Target, a SHOCT domain-containing protein from the Terrabacteria group: MKISGPQDREPTAQELQELEKLKAIIERTIADGKLTKAEFTRIKNVIRADNKVTFEEMRLVTTLIYEKIEIGELVWVWD

Starting design, a 90-residue minibinder: NKEEEKKIEKLAMKLFLKAAALALRLFAQGKEDRADEVADKIIEEVKNEDNPREALLLAIEELEDWAEDADEYNAEALLLIAEILEEKIQ

Modelled complex:
Amino acid sequence: MKISGPQDREPTAQELQELEKLKAIIERTIADGKLTKAEFTRIKNVIRADNKVTFEEMRLVTTLIYEKIEIGELVWVWD
Amino acid sequence: NKEEEKKIEKLAMKLFLKAAALALRLFAQGKEDRADEVADKIIEEVKNEDNPREALLLAIEELEDWAEDADEYNAEALLLIAEILEEKIQ
Repeated sequence: MKISGPQDREPTAQELQELEKLKAIIERTIADGKLTKAEFTRIKNVIRADNKVTFEEMRLVTTLIYEKIEIGELVWVWD
Repeated sequence: NKEEEKKIEKLAMKLFLKAAALALRLFAQGKEDRADEVADKIIEEVKNEDNPREALLLAIEELEDWAEDADEYNAEALLLIAEILEEKIQ
């Protein structure tokens, strides 16, 4: 079975702009090395605002947040 | 108690992000057949926490919640890892 990956579809110019906005929001949010429950919820809401979470958006969240937590550069402040 | 609930939620979100990140990497590499191994590692890493099953259940719920609004590719990856985790903690 052949499963189509994200490379089968190019993002539109609007989708690229939205990715850059999302990236900026995430980077600003985690700049102090901390991520709170409320901050993560806001990022989630930004991504889901158009009712379609794209592969690129999900990859951006996991890359900017999970990987930094794993290497100790970002700390969950779960309050 | 509220302190324990916060610990479980924190652990659950870390597990969700790890599962999502690893599942998406596997799918991007064409290695989705390795999802079972990834699920085993995630469970092994948390088995010594106070409430590993509860944290894993919450992580599964978060994976499914994100999958509801995800594109087809994302949803397939998130739901695969969620299904495997759910089967392993039954």

The site combines hydrophobic target residues (F40, F55, M58, Y66, W76, W78), basic ones (K37, K44, R48) and a loop from N51 to T54. All structures here are modelled, and every effect on binding comes from calculation rather than experiment. Substitutions are always in the binder, and each round is compared with the baseline, the best design so far.

## Round 1

Problem: Binder D69 touches target R48, N51 and V53, forming a salt bridge with R48. Is the binder improved by D69→Q?

Solution: It appears not; predicted binding hardly changes. Q69 retains only the backbone hydrogen bond to target V53, suggesting that this salt bridge is dispensable.

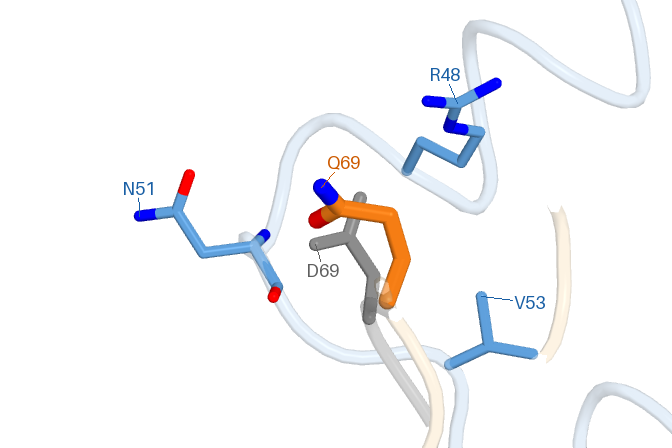
D69→Q, with the old side chain gray, the new one orange, and target R48, N51 and V53 blue. Dashes in these pictures mark polar contacts in a single prediction; the text follows the consensus of the predictions, so the two can differ.

## Round 2

Problem: Binder F16 rests against target M58. Is the F16→L variant predicted to bind more tightly or more loosely than the baseline?

Solution: More loosely. The model cannot place it reliably, perhaps because leucine fills the ring's space poorly.

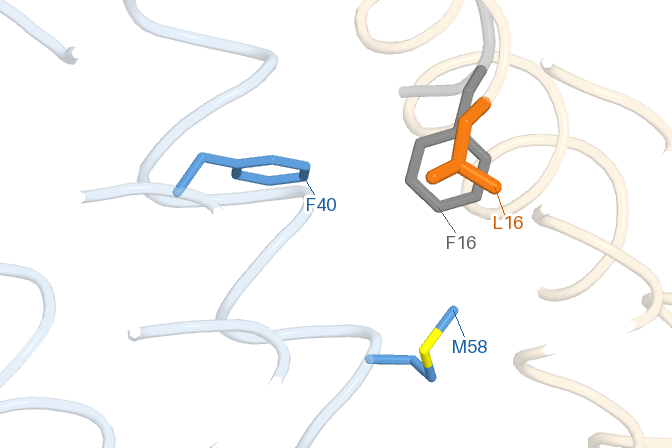
F16→L beside target F40 and M58.

## Round 3

Problem: Binder E9 pairs with target K37 and hydrogen-bonds to W78. Sort E9→K into one of three bins: stronger binder, weaker binder, or no change.

Solution: Weaker binder, by prediction. K9 still touches target W78 but loses both polar interactions. A positive charge probably sits badly near target K37.

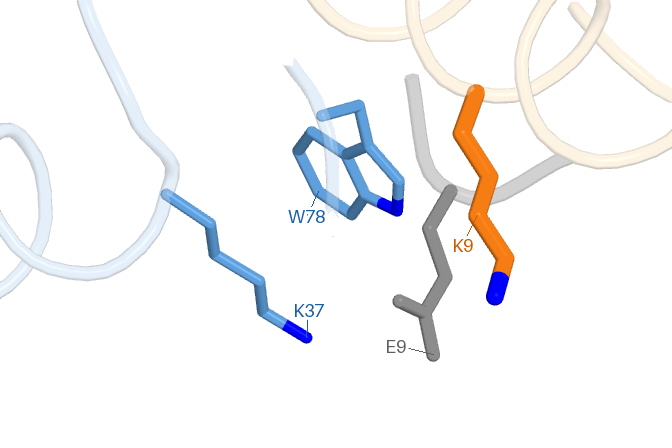
E9→K beside target K37 and W78.

## Round 4

Problem: Binder A21 lies against target T62 and Y66. Identify the impact of A21→D on predicted binding strength.

Solution: Predicted strength increases, and D21 joins the baseline. It keeps both contacts and hydrogen-bonds to target T62, which may outweigh the like charge of nearby target E67.

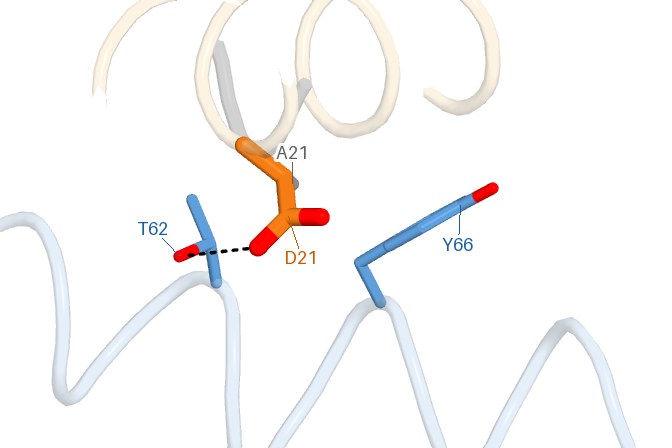
A21→D beside target T62 and Y66.

## Round 5

Problem: A70, in a binder loop, grazes target K52 and V53. Briefly: A70→G and binding?

Solution: A large predicted impairment, with no dependable binding arrangement. Such faint contacts do not explain it, though glycine may make the loop too flexible.

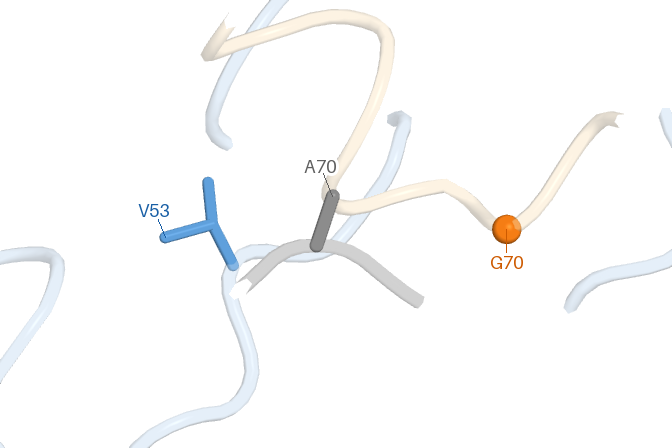
A70→G laid onto the earlier design's pose, beside target V53.

## Round 6

Problem: Binder M13 contacts target F40, W76 and W78; binder L24 contacts target F55, M58 and R59; binder A70 skims the target loop. Is M13→V/L24→Y/A70→L expected to increase affinity?

Solution: No; a large decrease is expected. The binder shifts: V13 retains only target W76, Y24 loses target R59, and L70 brushes target R48. Binder D71 also loses its backbone bond to target V53. No single substitution can be blamed.

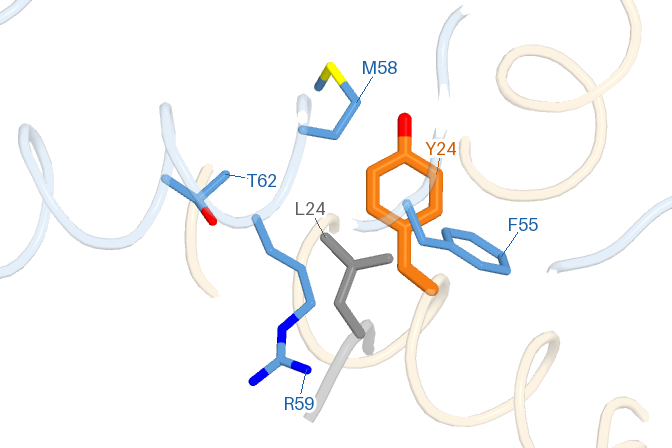
L24→Y beside target F55, M58, R59 and T62.

## Round 7

Problem: Binder D21 meets target T62 and Y66; binder L24 meets target F55, M58 and R59; binder W66 meets target F40, K44, I47 and M58. Is the binder improved by D21→E/L24→N/W66→N?

Solution: It appears not; predicted binding worsens sharply, and no convincing complex emerges. Losing two hydrophobic side chains is a plausible cause, though the three effects cannot be separated.

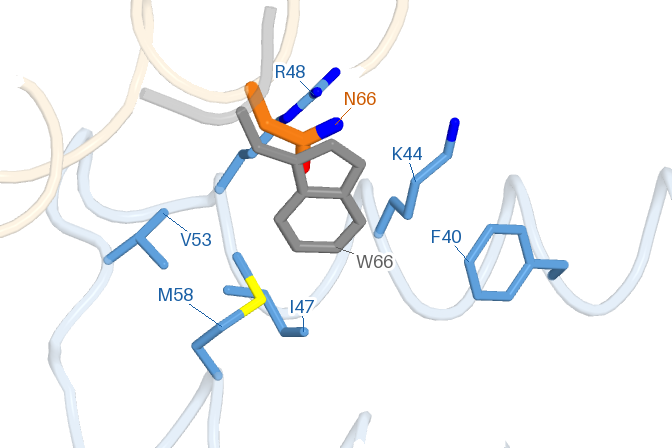
W66→N among target F40, K44, I47, R48, V53 and M58.

## Round 8

Problem: Binder D65 pairs with target K44 and R48, binder D69 with target R48, and binder Y73 touches target G5, P6 and F55. Would D65→R/D69→H/Y73→T bind more tightly or more loosely?

Solution: Far more loosely, the model predicts. R65 and T73 find no stable partners, while H69 touches target R48 and keeps its backbone bond to V53. Removing acids and adding arginine beside a basic patch likely hurts, but individual contributions are unresolved.

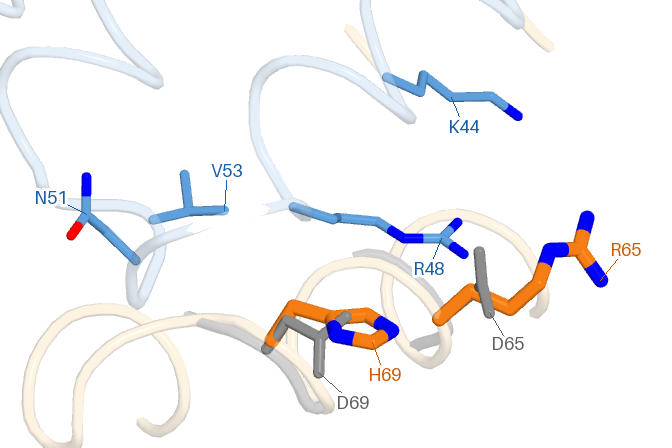
D65→R/D69→H beside target K44, R48, N51 and V53.

## Round 9

Problem: Binder N74 hydrogen-bonds to the backbone of target V53 and T54 and touches F55 and M58. Sort N74→L: stronger binder, weaker binder, or no change.

Solution: A much stronger binder, by prediction, and the new baseline. L74 nestles against target V53, T54, F55 and M58, while binder W66 gains contact with target R48 and V53. Nonpolar packing seems worth more here than the lost hydrogen bonds.

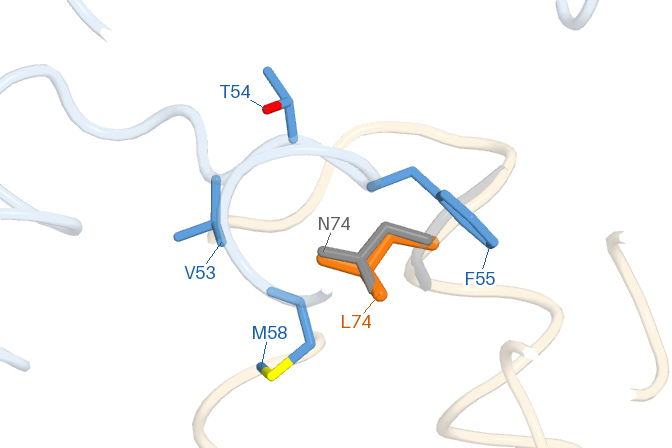
N74→L beside target V53, T54, F55 and M58.

## Round 10

Problem: Binder A70 only just reaches target V53. Identify the impact of A70→Y.

Solution: Predicted binding strength decreases greatly. Y70 touches target V53 and hydrogen-bonds to R48, but binder W66 and D69 lose their hold on that arginine. The ring may crowd its neighbours; with glycine also unfavorable, alanine seems to balance compactness and backbone restraint.

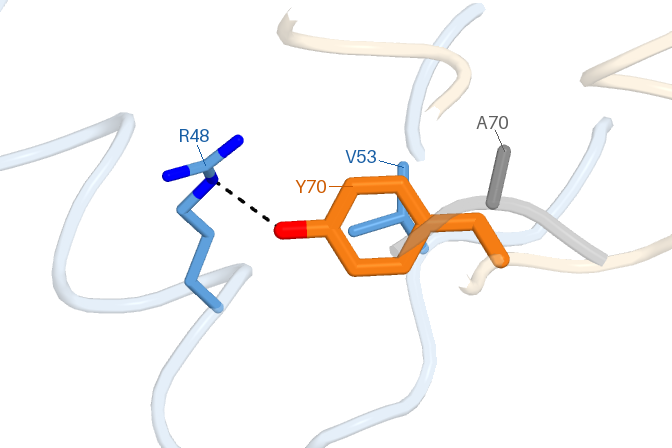
A70→Y beside target R48 and V53.

## Round 11

Problem: Binder L17 sits among target F40, Y66 and W76. Briefly: L17→F and binding?

Solution: It impairs predicted binding. F17 keeps those partners and adds target I65, but binder F16 loses target M58. The extra bulk may disturb adjacent packing.

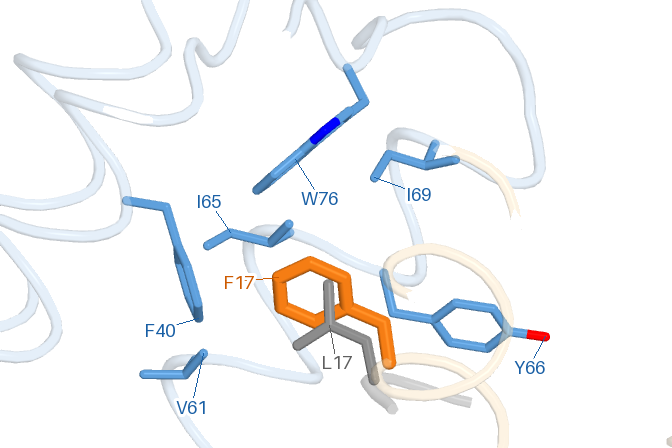
L17→F among target F40, V61, I65, Y66, I69 and W76.

## Round 12

Problem: Binder E68 makes glancing contact with target R48. Is E68→S expected to increase affinity?

Solution: No; little change is expected. S68 hydrogen-bonds to target R48, but a peripheral bond may gain little over bonding to water. The baseline keeps E68.

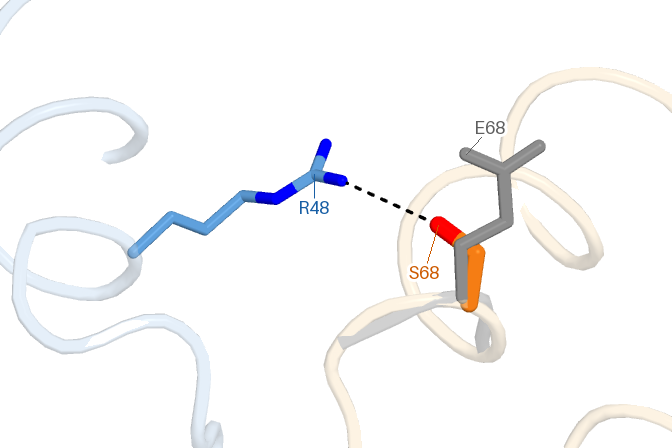
E68→S beside target R48.

## Round 13

Problem: Binder Y73 now hydrogen-bonds to target Q7 and leans on F55. Is the binder improved by Y73→L?

Solution: It appears not; predicted binding stays about level, and the baseline stands. L73 keeps only target F55, suggesting that target Q7 contributes little.

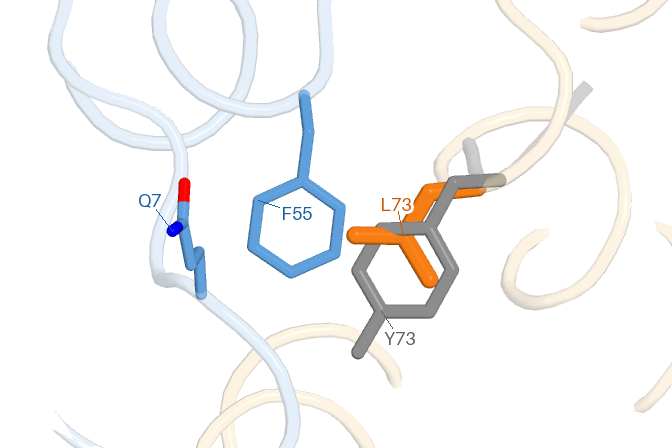
Y73→L beside target Q7 and F55.

## Round 14

Problem: Binder K14 pairs with target E70, binder R25 has no consistent partner, and binder Y73 touches target Q7 and F55. Would K14→Y/R25→D/Y73→R bind more tightly or more loosely?

Solution: More tightly, by prediction, and all three enter the baseline. Y14 lies against target Y66 and hydrogen-bonds to E70, D25 forms a salt bridge with target R59, and R73 touches target P6 and F55. Added packing and charge pairing may both help, but none of the substitutions is tested alone.

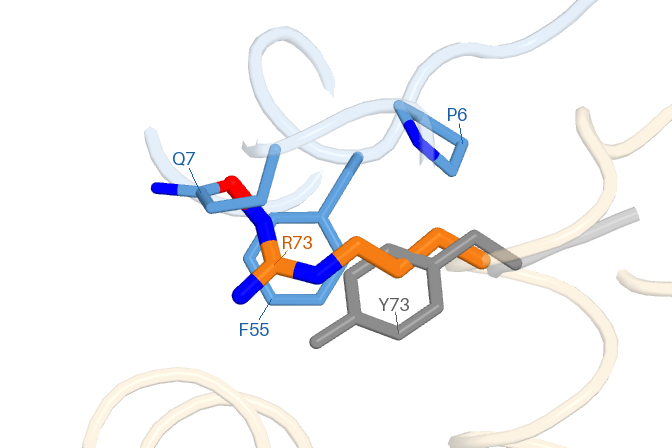
Y73→R beside target P6, Q7 and F55.

## Round 15

Problem: Binder L74 contacts target V53, T54, F55 and M58. Sort L74→A: stronger binder, weaker binder, or no change.

Solution: Weaker binder, in the model. A74 reaches only target F55, supporting the idea that this spot needs enough hydrophobic bulk to fill it.

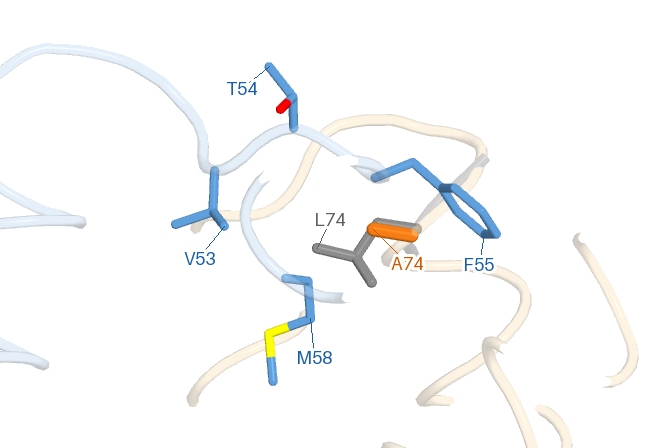
L74→A beside target V53, T54, F55 and M58.

## Round 16

Problem: Binder D71 touches target T54 and hydrogen-bonds to the backbone of V53 and F55. Identify the impact of D71→F.

Solution: Predicted binding strength falls steeply, leaving the binder's placement uncertain. A likely reason is that the bulky ring cannot accept a hydrogen bond from the target backbone.

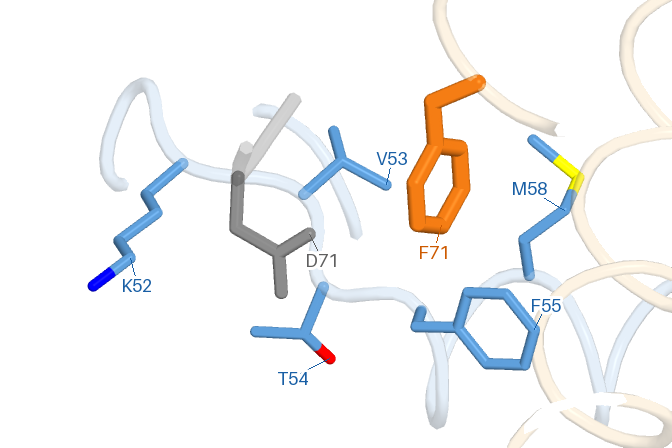
D71→F laid onto the earlier design's pose, beside target K52, V53, T54, F55 and M58.

## Round 17

Problem: Binder L24 rests on target F55, M58 and R59. Briefly: L24→K and binding?

Solution: It severely impairs predicted binding. K24 trades target M58 for T62, and binder D25 loses its salt bridge to target R59. Lysine probably suits neither the nonpolar surface nor the adjacent arginine.

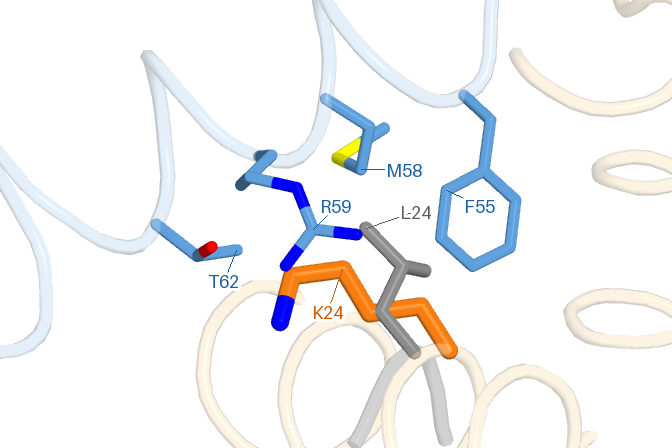
L24→K beside target F55, M58, R59 and T62.

## Round 18

Problem: R34, in a binder loop, has no lasting contact with the target. Is R34→E expected to increase affinity?

Solution: No; essentially no change is expected. E34 also lacks a target partner, which probably explains why reversing the charge is tolerated. The baseline keeps R34.

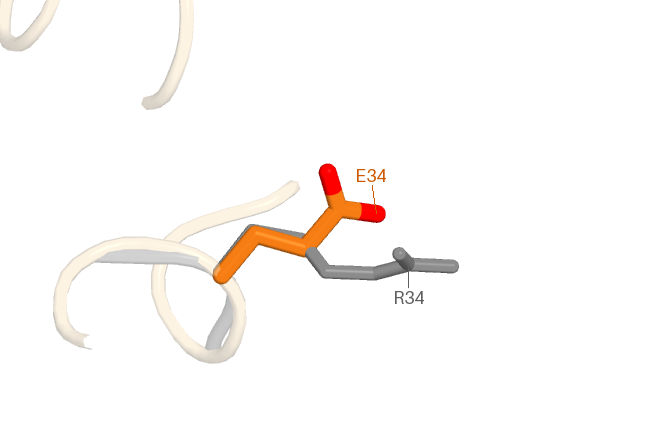
R34→E, with no target residue near enough to draw.

## Round 19

Problem: Binder D71 holds the backbone of target V53 and F55 and touches T54, close to the like charge of E56. Is the binder improved by D71→E?

Solution: It appears not; predicted binding is about the same, so D71 stays. E71 reproduces these contacts, suggesting that the carboxylate matters more than side-chain length.

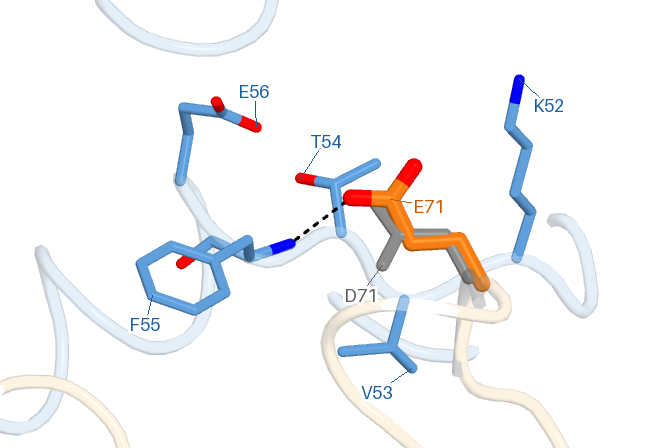
D71→E beside target K52, V53, T54, F55 and E56.

## What the target wants

The best design carries A21→D, N74→L and K14→Y/R25→D/Y73→R, and is predicted to bind far better than the starting design.

Final design: NKEEEKKIEKLAMYLFLKAADLALDLFAQGKEDRADEVADKIIEEVKNEDNPREALLLAIEELEDWAEDADERLAEALLLIAEILEEKIQ

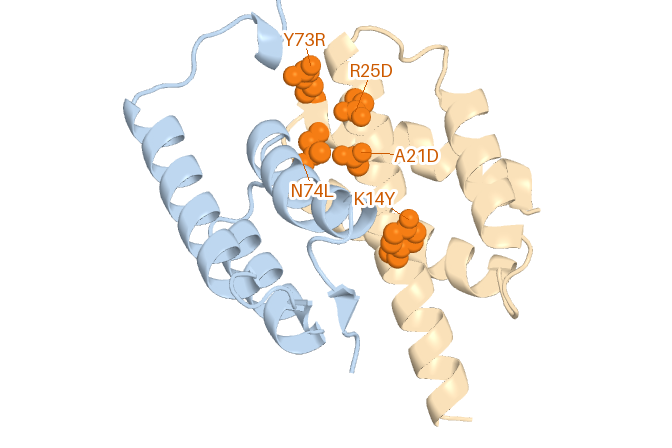
The final complex, with the target pale blue, the binder pale orange, and side chains that differ from the start as orange spheres.

The predictions favor a closely fitted hydrophobic center. Binder L74 and L24 cover target F55 and M58, with leucine preferred to asparagine or alanine at 74. Binder position 16 prefers phenylalanine to leucine, and position 17 the reverse. Binder M13 and W66 extend this packing, though they are changed only in combinations.

Around that center, the predictions favor acidic binder residues: E9 by target K37, D21 by target T62 and R59, and aspartate or glutamate at 71 against the target backbone. Binder D25 by target R59, D65 by target K44 and R48, and Y14 by target Y66 and E70 also look useful, on the evidence of grouped substitutions. Binder positions 34, 68, 69 and 73 tolerate the single changes tried.

The predictions disfavor lysine at binder positions 9 and 24, phenylalanine at 71, and glycine or a bulky residue in place of A70, which seems to matter despite scarcely meeting the target.